A phenylalanine in a loop of the target, a protein of peptidase inhibitor family I36 from Nonomuraea, is the landmark of this site. The starting design, a 71-residue helical minibinder, gathers side chains from its first and third helices around that ring. All structures and binding outcomes here are computational estimates, and none has been measured.

Target sequence: MTSRSTWRRALAAASIVFATVTLTETAAAAERTAPVPYCPGGYLCLLTASGSPWTVLVAEGERRSFPDGLAVLGVDNQTQLNYCVNAKPFRYGLAPGRETTHSHTVQYVSPSQVCVF

Starting binder: QSAYEMMVKMIEEFQKNVDPENFLEDVEELKKAVKELIKENPEELTQEQIDWIYEILDNMKESYEYAKRNQ

Folding the sequences together gives this model.
Amino acid sequence: MTSRSTWRRALAAASIVFATVTLTETAAAAERTAPVPYCPGGYLCLLTASGSPWTVLVAEGERRSFPDGLAVLGVDNQTQLNYCVNAKPFRYGLAPGRETTHSHTVQYVSPSQVCVF
Amino acid sequence: QSAYEMMVKMIEEFQKNVDPENFLEDVEELKKAVKELIKENPEELTQEQIDWIYEILDNMKESYEYAKRNQ
């Protein structure tokens, strides 16, 4: 019954030691591996699957069309506007500060308060 | 037709028939239907597909709530 506190203290001690060593390295790696940290404020960012370019930047308030479809690994909205993402398999609205993190194909993006598809 | 394709179509039909006055209630109904389909068809869906569907539903709700707050 009381052995749970001993077990939890052992887990906490191991976590603290590992966290201290990795925090310096992990913070840099986390920024490198996460698409969101590289999206500047005032932009909608599309992380391309092709990597050429790695990121397509859309300035706040602008629209962009991809007639042949843009394969992305995610979309990150760092604007202050709702954005509408016309994509396959899902079309969706993306509020300020939100992101998608799964592969899909984007047909166009546009700012709008309400997304009608 | 797979369970994933059914959910894609169900979400697409939801988006075509948005009722602004009942959107939040309707989204909750859609989420319940999606949860039931996932529960009934676990072998037909990957975890990535499930996560993606929930991410879409969450963003759809948050986008609508943002629009309402800023009208």

The ring is target Phe90, met by binder Tyr4, Val8, Ile11, Trp52, Ile53 and Ile56. Further along helix 3, binder Glu55 and Asn59 hydrogen-bond to the target stretch from Arg98 to His102, while binder Ser63 and Tyr66 meet target Asn82. Every substitution below is in the binder and is made on the running best, initially the starting design.

## Trial 1

Glu12 to Asp, Trp52 to His, Ile53 to Val and Lys68 to Leu have a neutral predicted binding outlook. The shorter acid at 12 keeps the salt bridge to target Arg91. His52 retains target Phe90 and His102 but gives up Thr100 and His104, while Val53 still touches Phe90. Position 68 has no steady contact either way. Smaller side chains seem tolerable here, but none is carried forward.

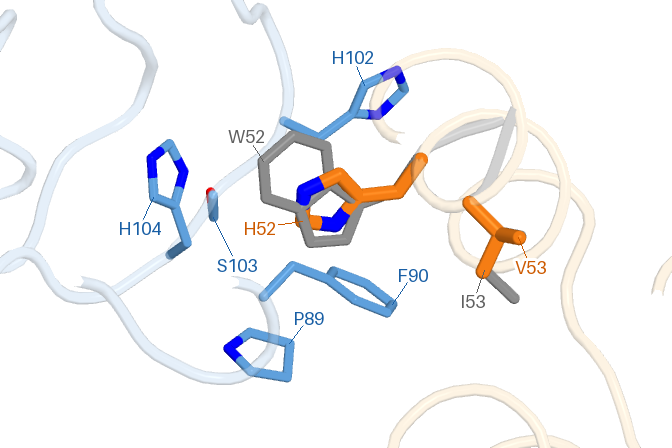
Trp52 to His and Ile53 to Val near target Phe90, His102 and His104, with old side chains gray, new ones orange and target residues blue. In every panel, a dashed line is a polar contact in that particular model; the text follows the consensus of the predictions, so the two can differ.

## Trial 2

With Val8 to Met, Asp51 to Glu, Glu62 to Asp and Ala67 to Gln, the binder is predicted to bind much more loosely. Locally, little looks amiss: Met8 keeps target Pro89 and Phe90, Glu51 reaches target His102, Asp62 forms a salt bridge with target Arg98, and Gln67 meets target Gln113 and Val114. However, binder Asn59 loses its hydrogen bond to Arg98, and binder Ser63 its backbone bond to target Asn82. Those losses may outweigh the gains.

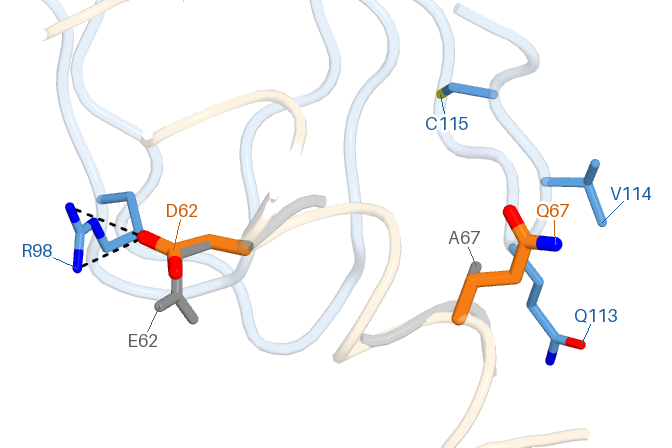
Ala67 to Gln and Glu62 to Asp, with target Arg98, Gln113 and Val114.

## Trial 3

Against the running best, the variant with Ile11 to Val, Gln15 to Glu and Tyr66 to Ile loses heavily on predicted affinity. Val11 still touches target Phe90, but Glu15 drops the hydrogen bond to the backbone of target Arg91. Where the tyrosine covered target Asn82, Ala95 and Pro96 and bonded to the Gln80 backbone, Ile66 keeps only Asn82. The binder shifts, and its Glu55 leaves target Thr100 and Thr101, suggesting disruption well beyond the substituted positions.

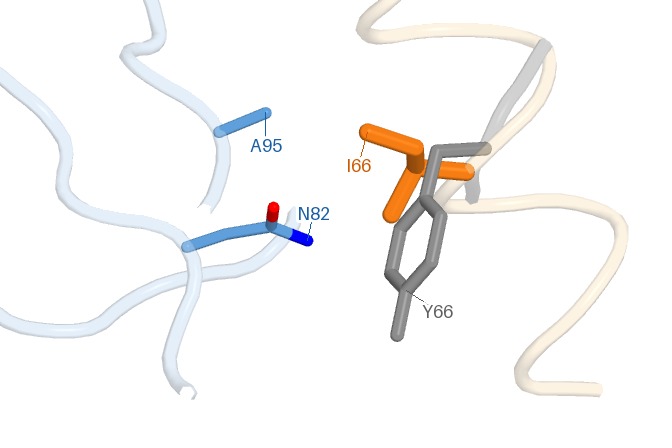
Tyr66 to Ile, with target Asn82 and Ala95.

## Trial 4

I'd call Ile56 to Phe, Asp58 to Val and Glu62 to Ile a large setback for predicted binding. Phe56 keeps target Phe90 and Tyr92, Val58 only grazes target Arg98, and Ile62 still leans on that arginine, so the contacts hardly explain it. Removing two acids beside a positive charge could be costly, as could fitting a ring into an isoleucine's space.

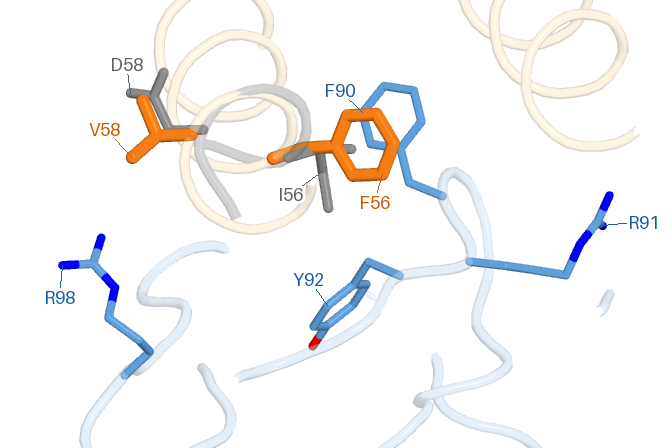
Ile56 to Phe and Asp58 to Val, with target Phe90, Tyr92 and Arg98.

## Trial 5

With Glu12 to Phe, Asp58 to Glu, Glu62 to Trp and Ala67 to His, the modelled hold on the target is about as firm as the running best's. Phe12 abandons the salt bridge to target Arg91, Glu58 stays marginal, Trp62 lies against target Arg98, and His67 meets target Val114. Binder Ser63 loses its backbone bond to target Asn82. Neither that bond nor the salt bridge appears indispensable, although new packing may compensate. The starting design stays.

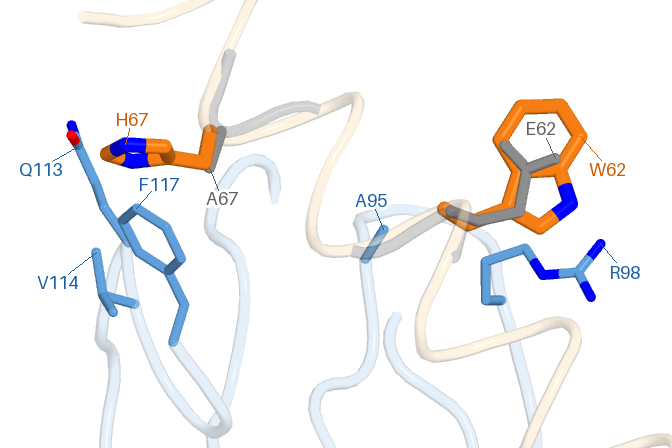
Ala67 to His and Glu62 to Trp, with target Arg98 and Val114.

## Trial 6

For the variant with Ile56 to Phe, Tyr66 to Asp and Ala67 to Arg, the interface is predicted to bind far worse. Phe56 again keeps its neighbours, and Arg67 reaches target Gln113. Asp66 stays by target Ala95 and Pro96 but loses Asn82 and the bond to Gln80. A small charged group is plausibly poor cover for this partly nonpolar patch, though Phe56 has now appeared in two large declines.

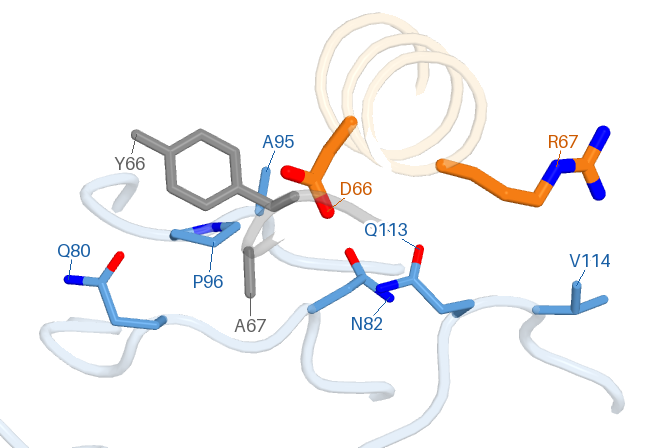
Tyr66 to Asp and Ala67 to Arg, with target Asn82, Ala95, Pro96 and Gln113.

## Trial 7

Val8 to Thr, Ile11 to Leu, Met60 to Phe and Ser63 to Thr have a strongly negative predicted outlook. Thr8 and Leu11 keep target Phe90, though Thr8 loses Pro89. Phe60 reaches target Val116. Thr63 adds packing against target Leu94 and Ala95 but lacks the serine's side-chain bond to Asn82. Binder Glu55 and Asn59 also lose hydrogen bonds to target Thr101 and Arg98, respectively. Extra bulk may be prying helix 3 from its polar partners.

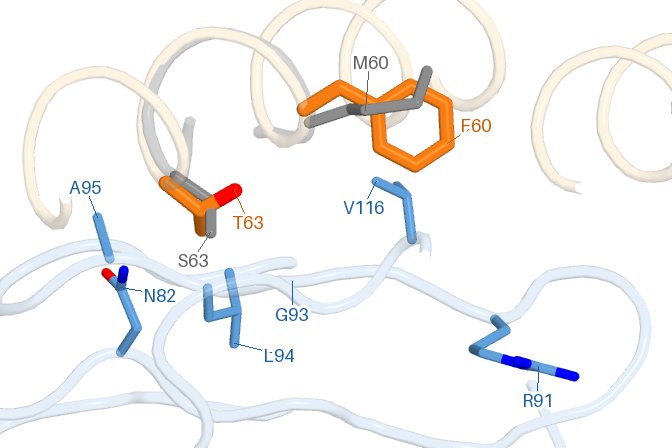
Ser63 to Thr and Met60 to Phe, with target Asn82, Leu94, Ala95 and Val116.

## Trial 8

Given Asp51 to Tyr, Glu55 to Lys and Asn59 to Val, the binder is expected to bind more loosely. Tyr51 gains a hydrogen bond to target Thr101. Lys55 bonds to the backbone of target Glu99, but surrenders the glutamate's bonds to Thr101 and His102 and brings positive charge near Arg98. Val59 nestles against target Tyr92, Leu94 and Thr100, with no side-chain group for hydrogen bonding. Repulsion and lost polar pairing are both plausible costs.

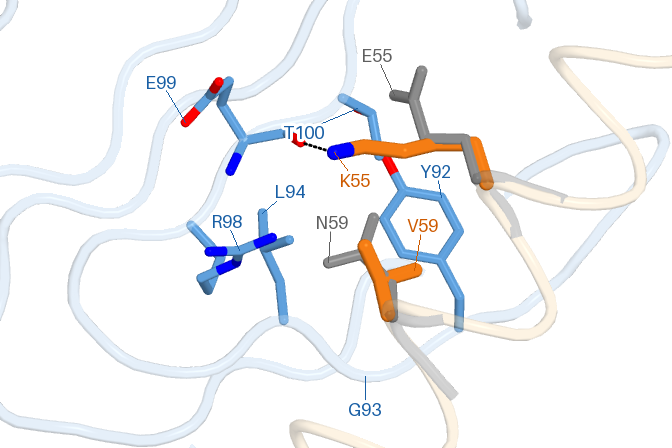
Asn59 to Val and Glu55 to Lys, with target Leu94, Arg98, Glu99 and Thr100.

## Trial 9

Against the running best, the variant with Lys16 to Glu, Phe23 to Tyr, Glu65 to Lys and Arg69 to Ala roughly ties on predicted affinity. Position 16, formerly just brushing target Phe117, now forms a salt bridge with Arg91. The others make no steady target contact before or after. A peripheral charge pair may add little when water competes for it, and nothing is kept.

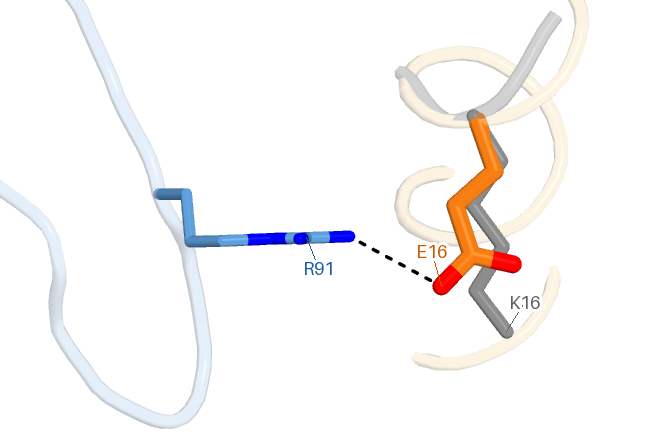
Lys16 to Glu, with target Arg91.

## Trial 10

I'd call Tyr4 to Trp, Glu55 to Ile, Asn59 to Pro and Tyr66 to Phe a severe loss for predicted binding. No reliable bound arrangement emerges, so the new contacts cannot be read. Isoleucine and proline cannot reproduce the side-chain hydrogen bonds at 55 and 59, and proline tends to break a helix. These are reasonable suspects, but the result says little about Trp4 or Phe66 individually.

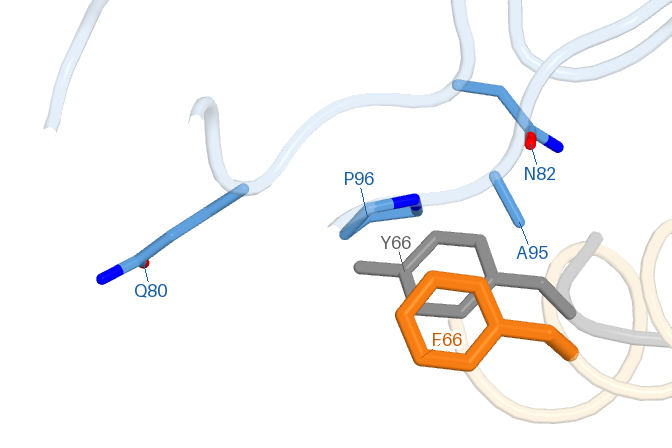
Tyr66 to Phe, laid onto the earlier design's pose beside target Gln80, Asn82, Ala95 and Pro96.

## Trial 11

With Val8 to Tyr, Asn59 to Tyr and Glu62 to Gln, the computed hold is far looser than the running best's. Tyr8 keeps target Pro89 and Phe90. Tyr59 retains the bond to the backbone of target Glu99 but loses the one to Arg98, which Gln62 now engages. Binder Glu55 comes away from target Thr100 and Thr101, perhaps because the larger rings prevent close seating.

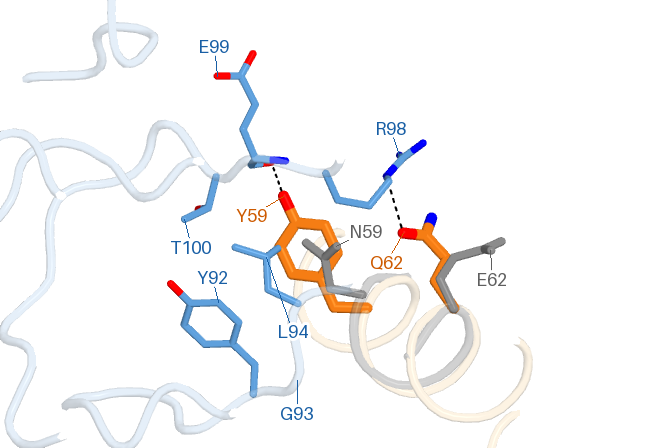
Asn59 to Tyr and Glu62 to Gln, with target Leu94, Arg98, Glu99 and Thr100.

## Trial 12

For the variant with Gln15 to His, Glu48 to Asp and Tyr66 to Phe, the interface is predicted to bind better. His15 preserves the bond to the backbone of target Arg91 and adds ring packing against Arg91 and Phe117. Asp48 hydrogen-bonds to target His102, which the glutamate scarcely reached. Phe66 gives up the bond to target Gln80 yet still covers Asn82, Ala95 and Pro96, suggesting that the ring matters more than the hydroxyl. Credit cannot be divided, and all three enter the new running best.

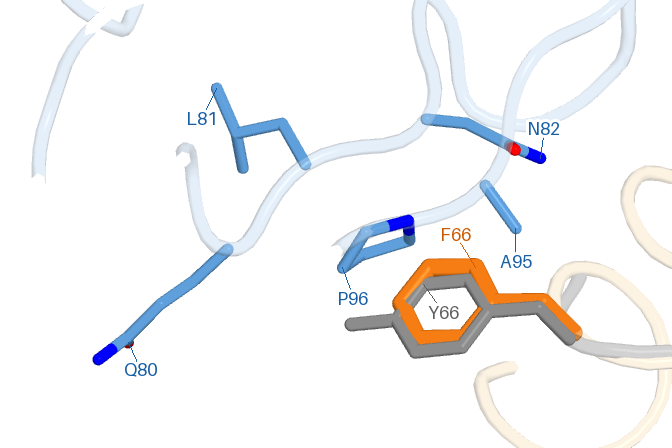
Tyr66 to Phe, with target Gln80, Asn82, Ala95 and Pro96.

## Trial 13

Asp51 to Val, Trp52 to Tyr, Glu55 to Gln and Met60 to Asn have a sharply negative predicted outlook. Val51 meets target His102, Tyr52 trades target Thr100 for Pro89, and Asn60 adds a bond to the backbone of target Gly93. Gln55 keeps its bonds to target Thr101 but not to His102. The binder shifts, and its His15 loses the packing against target Arg91 and Phe117. The charge at 55 may help hold the pose, though this is not tested alone.

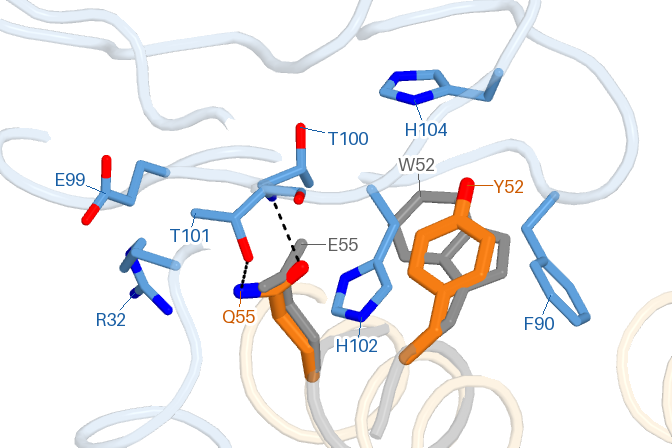
Trp52 to Tyr and Glu55 to Gln, with target Phe90, Thr100, Thr101 and His102.

## Trial 14

With Ala3 to Pro, Glu12 to Asp, Val27 to Leu and Trp52 to His, the binder is predicted to bind more tightly. Asp12 restores a salt bridge to target Arg91, which Glu12 hardly reaches in the running best. His52 sits against target Pro89, Phe90 and His102, releasing Thr100 and His104, and binder Glu55 adds packing on His102. Pro3 and Leu27 have no steady target contact. Asp12 and His52 were part of a tie in trial 1, so any benefit may depend on their surroundings. All four are carried forward.

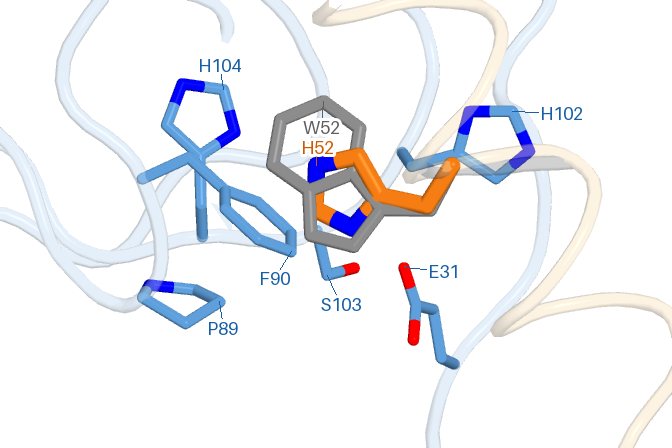
Trp52 to His, with target Pro89, Phe90, His102 and His104.

## Trial 15

Against the running best, the variant with Gln1 to Glu, Glu29 to Gln and Ala33 to Val is about level on predicted affinity. Position 29 loses its contact with target Trp7, while the other two have no steady contact in either form. That link from helix 2 seems to contribute little. The running best is unchanged.

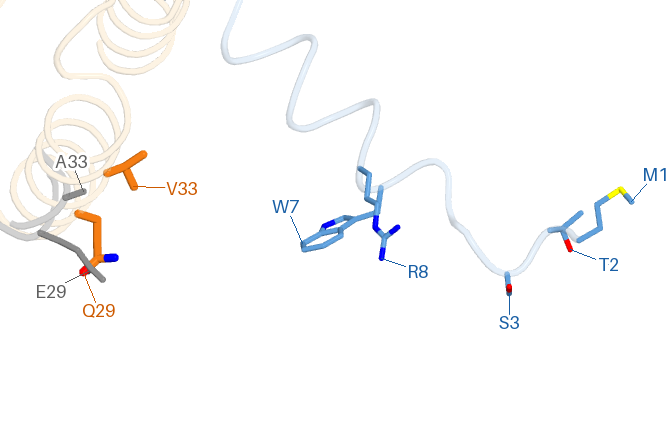
Glu29 to Gln and Ala33 to Val, with target Trp7 and Arg8.

## Trial 16

I'd call Glu13 to Ala, Ile53 to Met, Glu62 to Gln and Phe66 to Gln a step back for predicted binding. Ala13 mostly withdraws from target Ala10, while Met53 and Gln62 keep target Phe90 and Arg98, respectively. Gln66 retains target Ala95 and Pro96 but loses Asn82, as does the backbone bond from binder Ser63. This again fits a preference for a ring at 66.

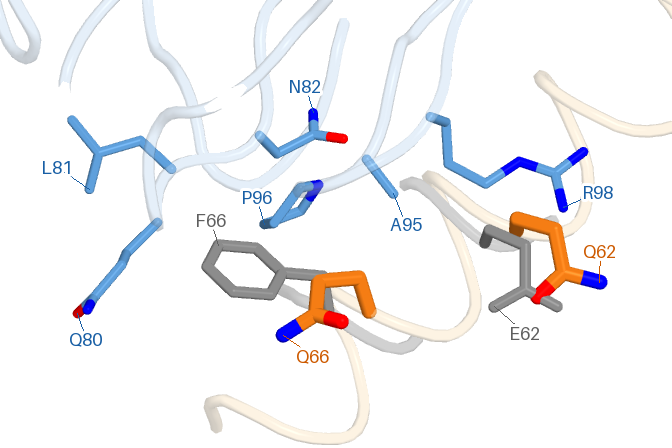
Phe66 to Gln and Glu62 to Gln, with target Asn82, Ala95, Pro96 and Arg98.

## Trial 17

With Leu30 to Ile, Ile56 to Met and Asn59 to Ile, the modelled hold is looser than the running best's. Ile30 keeps target Trp7, and Met56 adds target Thr100 to Phe90 and Tyr92. Ile59 packs broadly but forfeits the hydrogen bonds to target Arg98 and Glu99, while binder Tyr4 leaves Phe90. As with valine at 59, nonpolar contact seems a poor exchange for the asparagine's amide.

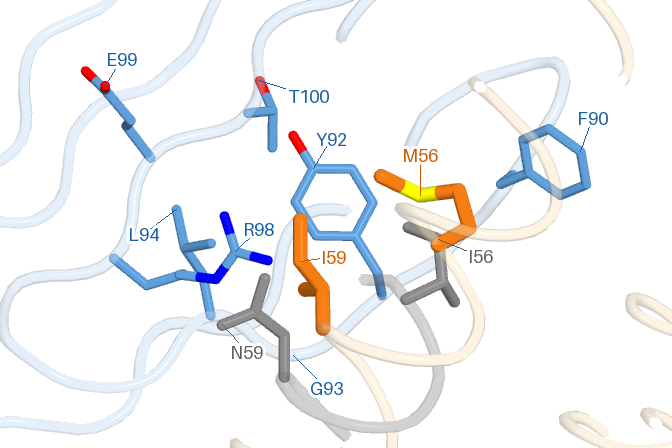
Asn59 to Ile and Ile56 to Met, with target Phe90, Tyr92, Arg98 and Glu99.

## Trial 18

For the variant with Asn22 to Leu, Ala33 to Val and Asp51 to Gln, the interface is predicted to bind much as before. Leu22, in a loop, only skims target Arg4, Val33 makes no steady contact, and position 51 remains at the fringe of target His102. Such marginal positions plausibly have little influence, and none of these is kept.

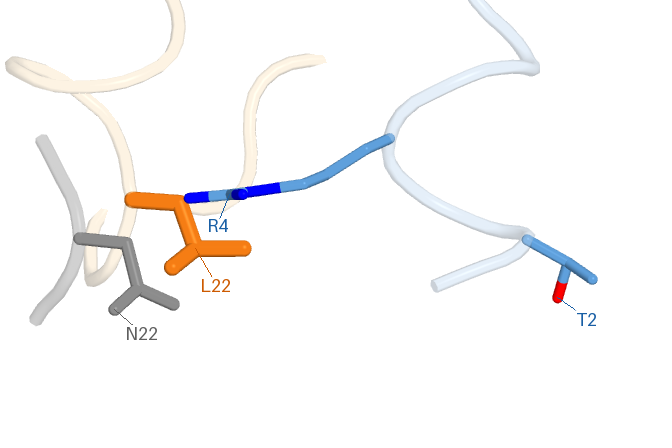
Asn22 to Leu, with target Thr2 and Arg4.

## The overall best design

The trial 14 design is the best overall, with a confidently modelled interface and better predicted binding than the start. It carries Pro3, Asp12, His15, Leu27, Asp48, His52 and Phe66.

Final binder: QSPYEMMVKMIDEFHKNVDPENFLEDLEELKKAVKELIKENPEELTQDQIDHIYEILDNMKESYEFAKRNQ

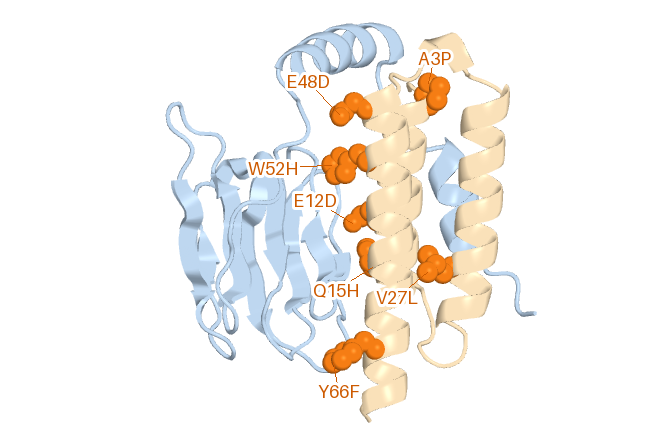
The whole final complex, with the target pale blue, the binder pale orange and side chains that differ from the start as orange spheres.

## What this target wants

Since substitutions came in groups, these preferences are inferences. The predictions favor a snug nonpolar surround for target Phe90, supplied by binder Tyr4, Val8, Ile11, Ile53 and Ile56, with histidine sufficient at 52. Every variant altering 8, 11 or 56 fares worse, even when the contact survives.

They also favor precise hydrogen bonding along helix 3: binder Glu55 for target Thr101 and His102, Asn59 for target Arg98 and the Glu99 backbone, and a small Ser63 for target Asn82. Binder position 66 suits an aromatic ring across target Asn82, Ala95 and Pro96. Beside target Arg91, the best design uses histidine at 15 and a short acid at 12, though the salt bridge alone seems optional.

The predictions argue against positive charge at binder position 55, bulky, nonpolar or helix-breaking residues at 59, and loss of the ring at 66. Peripheral changes offer little by themselves, and extra packing does not appear to repay the loss of the central hydrogen bonds.